# Designing a nanobody against a Planctomycetota ATPase domain protein

The target is a histidine kinase/HSP90-like ATPase domain-containing protein from Planctomycetota, and the sequence may cover just one domain.

Target sequence: MSHHWIDPKACQSLAILVETVSCALLTQHSSPICVEVDVEPELPVPGDGEKIADLVRNMVGQAIEHMGSKGGELMITAVDSATGVELEIADSGPALEERHTTIPFAAAALGAKVRWQNCPQGGVAATVAFRPQAGASRMAA

The site spans a helix, a neighboring strand and loops, including the N-terminal tail. The binder is a 113-residue nanobody (VHH), numbered sequentially along its chain, as is the target.

Starting nanobody: DVQLQASGGGSVQAGGSLRLSCVASQNLRYMPPMGWYRQVPGSQRERVALILLRVSQYAGSVEGRFTISRDNAKNSIYLQMNNLKPEDSAVYYCRADFKGEYWGQGTQVTVSS

Co-folded model of the target and the binder:
């Protein structure tokens, strides 16, 4: 019935969600992109999984689009900090002043903050800061 | 066009082990999502295991007993099935998503009590 490997509503691993969405986009794309994903499998999805899947799809899609037919490098990382999960999507495409970036609607629905920065070595990093999730960090305190 | 060939099924006693293999007909760039499904007659196919770039996921009923792995050099994935139970009996299919949804022909696994 569904073509999807993963039901985003039921997925509890951010790594699985990110890799599923990213692989789907990359297999549809013909440009030579070298990809690396460094998200710990144990890191939980930091909010509504369907909205986070939409957000990741949009952000990775923007990165791929900006690298164009030349391709390049795509690096996706995440960390869990005291202020919440932070997801970073870095591409080797043109500098910020040469691209048009769009904040996905899903970011507002999640209460997530999105920003872009030029990387010192070239390319652009998009950072998504999610709201802290109830229960996980507070148990450790 | 991608063709998937699954093998390694057979009959074993409960508690036994089997290893399934699935070979893709060509080198798959970015190692697309691949995995194993199983089907008992009269039921829908259910996902057993999924392997991505660096992570894997399992159905709750097989977690801890089954291990999916990938050999990029051989364009293959494997399913190591340990501590097999009669309810694991099914036809096992491999699947890959590479510019389309592709399925292997299936391999029968039969576990006797």

Nothing here is measured: every structure and outcome is a computational prediction. Each variant makes replacements in the nanobody and is compared with the working design, the best so far.

## L53M and R95N

Problem: What happens with L53M in CDR2 and R95N in CDR3?

Solution: The variant ranks about the same, and neither replacement is kept. Met53 retains leucine's contacts with target Glu19, Cys23 and Val35 and also reaches Ser22 and Val37. Asn95 gives up arginine's hydrogen bond to the target's His3 backbone and its packing on Trp5. The gains and losses may cancel.

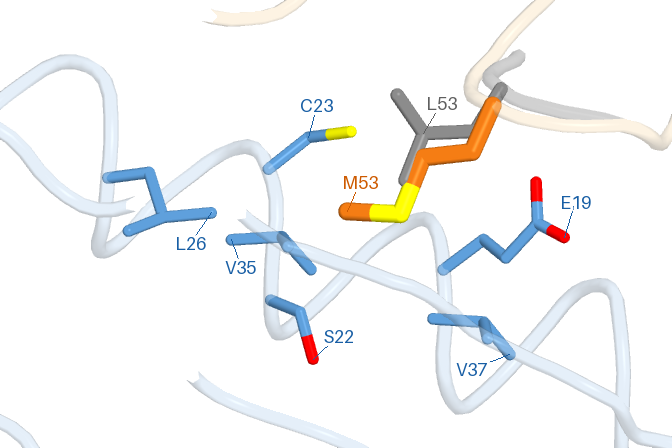
L53M near target Glu19, Cys23, Val35 and Val37, with the old side chain gray, the new one orange and target residues blue. Only one of the repeated predictions is pictured each time, with dashes for its possible hydrogen bonds; some don't hold up in repeat predictions, and the text doesn't count them.

## P32L

Problem: How does the nanobody respond to P32L in CDR1?

Solution: The result is a predicted loss, so proline stays. Pro32 only grazes target Thr27, yet with leucine the model cannot place the nanobody reliably. Proline's ring restricts the backbone, so it may help shape this loop.

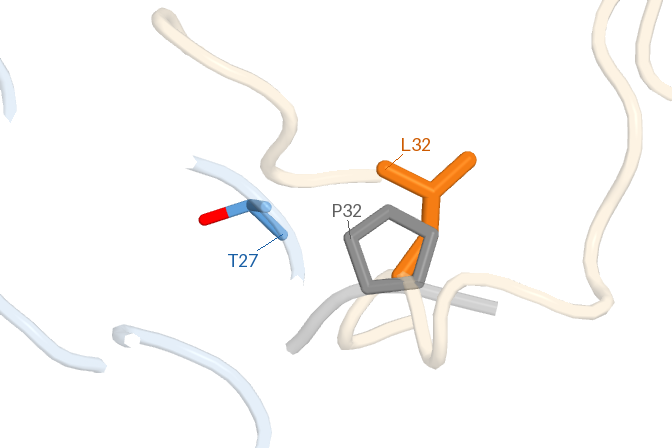
P32L beside target Thr27.

## P33T and L53I

Problem: What follows from pairing P33T in CDR1 with L53I in CDR2?

Solution: The pair is expected to enhance affinity and enters the working design. Ile53 keeps its backbone hydrogen bond to target Glu19 and extends its packing from Cys23 and Val35 to Glu19 and Val37. Thr33 makes only glancing contact, whereas proline rested against target Trp5 and Cys23.

The nanobody also shifts, bringing its Pro32 against target Cys23 and Leu26. A better hydrophobic fit is plausible, but neither replacement can be credited alone.

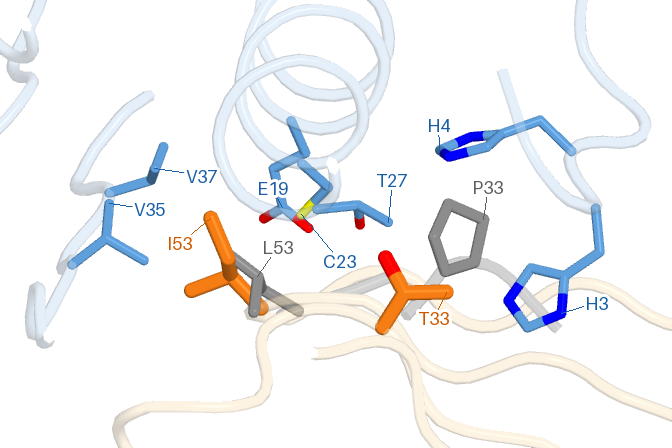
P33T and L53I among target His4, Glu19, Cys23, Thr27, Val35 and Val37.

## L52R

Problem: What does L52R do in CDR2?

Solution: It brings a large predicted loss and is dropped. Leu52 lies against target His4, Glu19 and Cys23, while the arginine variant has no dependable binding pose. Although Glu19 offers an opposite charge, a long, charged side chain probably fits poorly where leucine packs against the helix.

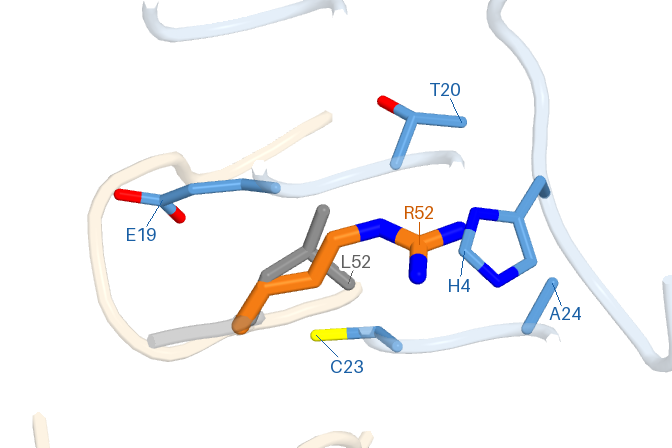
L52R overlaid on the earlier design's pose, near target His4, Glu19, Thr20 and Cys23.

## R29D

Problem: Does reversing a CDR1 charge with R29D matter?

Solution: The ranking is essentially unchanged, and the working design keeps arginine. Arg29 packs against Cys34 on the target strand, whereas the shorter aspartate just brushes Ile33 and Cys34. Positive charge does not appear essential here.

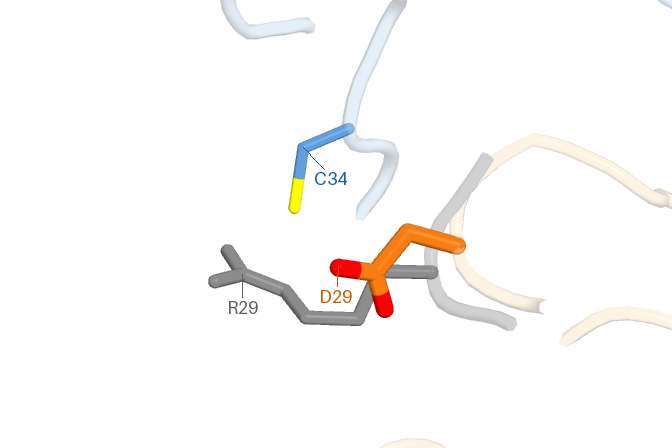
R29D beside target Cys34.

## R29K

Problem: How does R29K compare at the same position?

Solution: This variant ranks higher, so Lys29 is carried forward. Lysine rests on target Cys34 just as arginine does, and the contacts leave the gain unexplained.

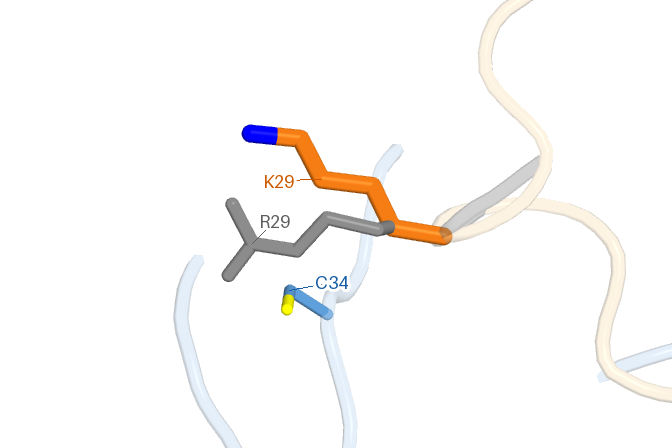
R29K beside target Cys34.

## L50V and L52G

Problem: What comes of shortening two CDR2 side chains with L50V and L52G?

Solution: The pair is predicted to destabilize the complex greatly, and both leucines stay. Leu50 packs on target Trp5, and Leu52 on Glu19 and Cys23. With valine and glycine, no reliable pose emerges. Lost hydrophobic surface is a likely cause, though the share of each replacement is unknown.

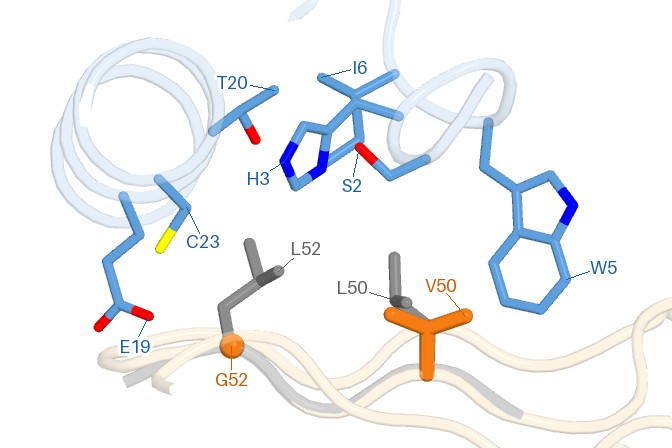
L50V and L52G near target Trp5, Glu19, Thr20 and Cys23.

## Q57E

Problem: What is the effect of Q57E in CDR2?

Solution: It is expected to reduce affinity and is set aside. Gln57 lies against target Trp5 and Ile6, but glutamate retains only Ile6. The two side chains have nearly the same shape, which suggests that negative charge is unwelcome beside these nonpolar residues.

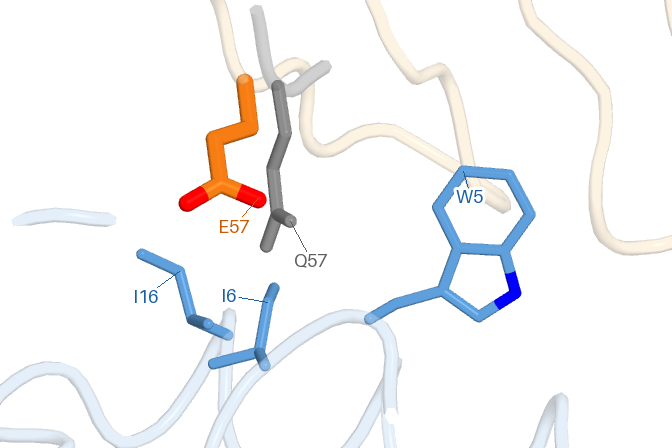
Q57E near target Trp5, Ile6 and Ile16.

## K29F and I53L

Problem: How does K29F in CDR1 fare alongside I53L in CDR2?

Solution: The variant ranks far lower, leaving the working design as it is. Lys29 contacts target Cys34, and Ile53 fits among Glu19, Cys23, Val35 and Val37. After the replacements, the nanobody's placement becomes uncertain. The starting design accommodates Leu53, which casts some suspicion on the bulky Phe29, but the pose has shifted since then and either could be responsible.

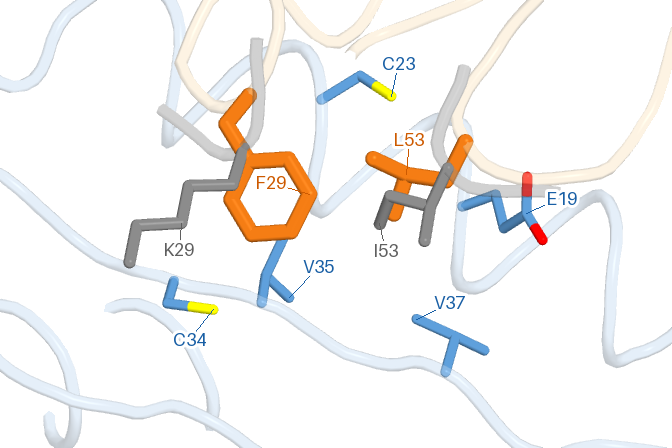
K29F and I53L near target Glu19, Cys23, Cys34, Val35 and Val37.

## T33V and F98R

Problem: What changes with T33V in CDR1 and F98R in CDR3?

Solution: Together they give a predicted gain and join the working design. Valine, a nonpolar counterpart of threonine, trades packing on target His3 for His4 and Thr27. Phe98 has no persistent partner, whereas Arg98 hydrogen-bonds to the target's Ser30 backbone. The nanobody's Lys99 also settles against target Gln28 and His29. A firmer hold on the end of the helix and the following loop may explain the result.

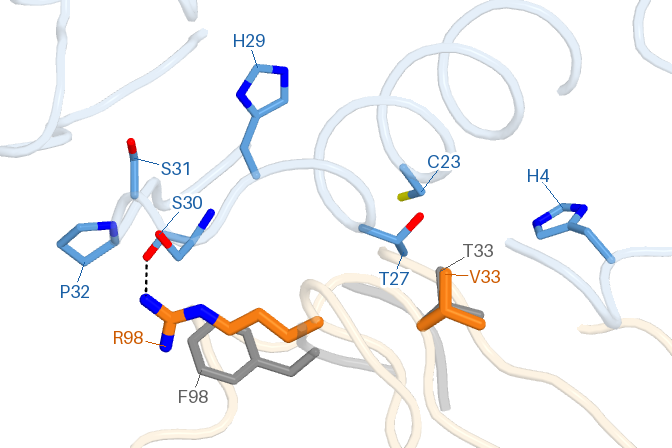
T33V and F98R near target His4, Thr27, His29 and Ser30.

## M34A and R95I

Problem: Where does M34A in CDR1 with R95I in CDR3 lead?

Solution: The combination is predicted to stabilize the complex, and both are retained. Neither methionine nor alanine at position 34 touches the target consistently. Ile95 packs against target His3 in place of arginine's hydrogen bond, while the nanobody's framework residues Tyr37 and Arg47 gain hydrogen bonds to target His3 and the His4 backbone, respectively. The tail may sit more comfortably, though an internal effect of Ala34 is also possible.

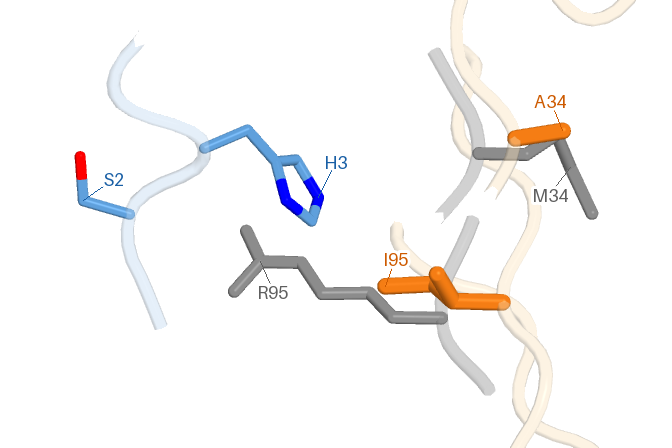
M34A and R95I with target Ser2 and His3.

## P32L and R98F

Problem: In this setting, what results from P32L in CDR1 plus R98F in CDR3?

Solution: The predicted loss is large, and neither is adopted. Leu32 keeps proline's packing on target Cys23 and Leu26 but exchanges Thr27 for Val35. Phe98 loses arginine's hydrogen bond to the target's Ser30 backbone and finds no lasting substitute. Both may contribute, since P32L also ranks lower alone in the starting design.

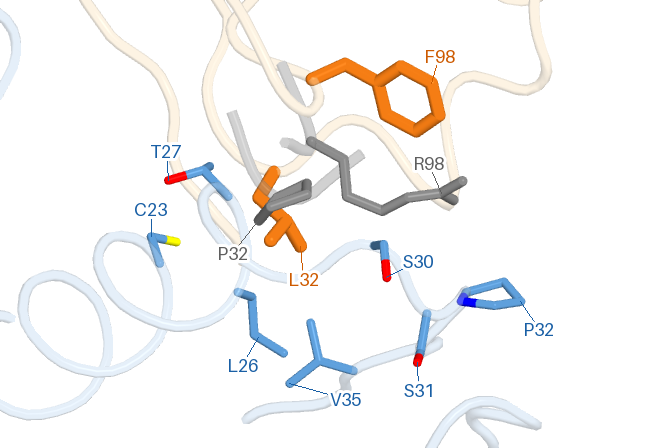
P32L and R98F near target Cys23, Leu26, Thr27, Ser30 and Val35.

## E101K

Problem: What does the charge reversal E101K do in CDR3?

Solution: The variant ranks higher and becomes the working design. Glu101 only skims target Met1 and His3, and lysine has no regular contact. Elsewhere, the nanobody's Tyr37 releases those tail residues, while its Arg47, Leu52 and Ile53 gain packing on target Trp5, Thr20 and Val37, respectively. Any benefit therefore seems indirect.

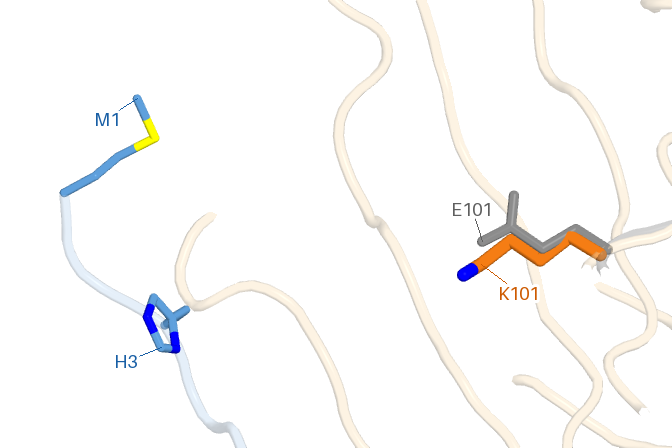
E101K with target Met1 and His3.

## R54W and D97S

Problem: How do R54W in CDR2 and D97S in CDR3 affect the design?

Solution: They are expected to reduce affinity sharply and are discarded. Trp54 still hydrogen-bonds to target Glu19 and packs on it and Pro41, but it lacks arginine's salt bridge to Glu19 and hydrogen bond to the Val39 backbone. Ser97 scarcely reaches target Thr27, against which aspartate packs. Losing the charge pair is a plausible cause, although the two effects cannot be separated.

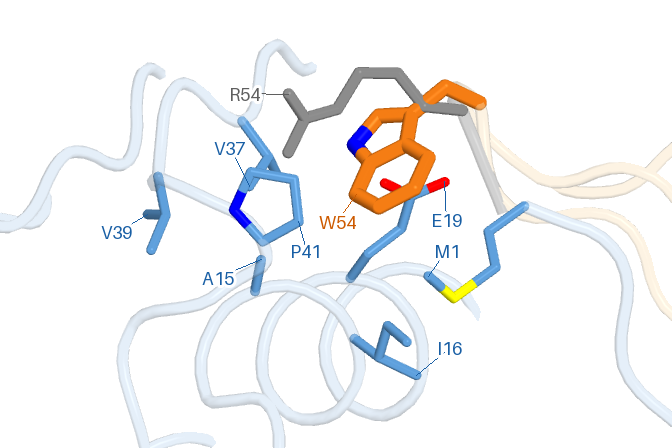
R54W near target Glu19, Val39 and Pro41.

## R98Y

Problem: What happens with R98Y in CDR3?

Solution: It ranks far lower, so Arg98 remains. Arginine hydrogen-bonds to the target's Ser30 backbone and packs on Ser30 and Pro32, while tyrosine only grazes target Pro32. The nanobody's Lys99 also loses its backbone hydrogen bond with target Thr27. Arginine's flexible reach and hydrogen-bond donors seem to suit this loop better than either aromatic ring tried.

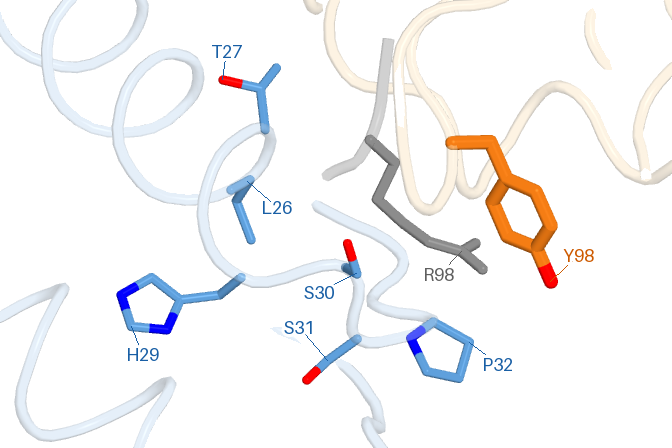
R98Y near target Thr27, Ser30 and Pro32.

## The resulting design

The best design is the E101K variant, which differs from the start by R29K, P33V, M34A, L53I, R95I, F98R and E101K. It ranks far higher than the starting nanobody, and its interface is predicted with confidence.

Final nanobody: DVQLQASGGGSVQAGGSLRLSCVASQNLKYMPVAGWYRQVPGSQRERVALILIRVSQYAGSVEGRFTISRDNAKNSIYLQMNNLKPEDSAVYYCIADRKGKYWGQGTQVTVSS

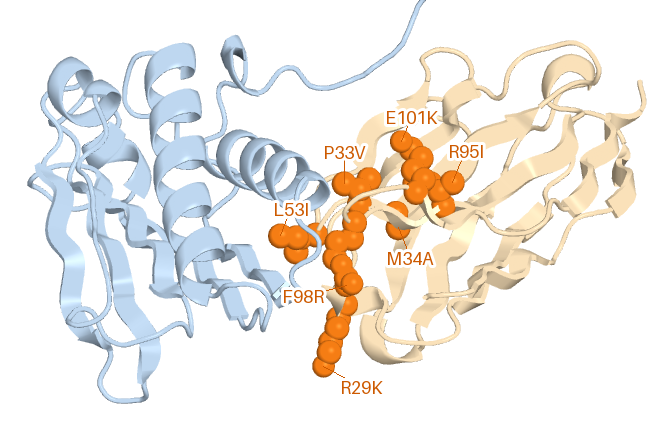
The whole final complex, with the target pale blue, the nanobody pale orange and side chains that differ from the start as orange spheres.

## What this target wants from a binder

Along the target's helix and strand, the predictions favor compact hydrophobic side chains: the nanobody's Pro32, Val33, Leu52 and Ile53 together cover target Cys23, Leu26, Thr27, Val35 and Val37. Target Glu19 draws backbone hydrogen bonds from nanobody residues 53 to 55 and a salt bridge from Arg54.

At the target's tail, the favored design places Leu50, Arg47 and a neutral Gln57 against Trp5. At the loop around target Ser30, the predictions favor Arg98, a long hydrogen-bond donor, with Lys99 beside it. They also prefer lysine at nanobody positions 29 and 101, for reasons that are less clear.

The predictions argue against leucine at nanobody position 32, arginine at 52, glutamate at 57 and the aromatic rings tried at 98. Shrinking Leu50 and Leu52, or placing aromatics at 29 or 54, also looks unfavorable, though that evidence comes only from paired replacements.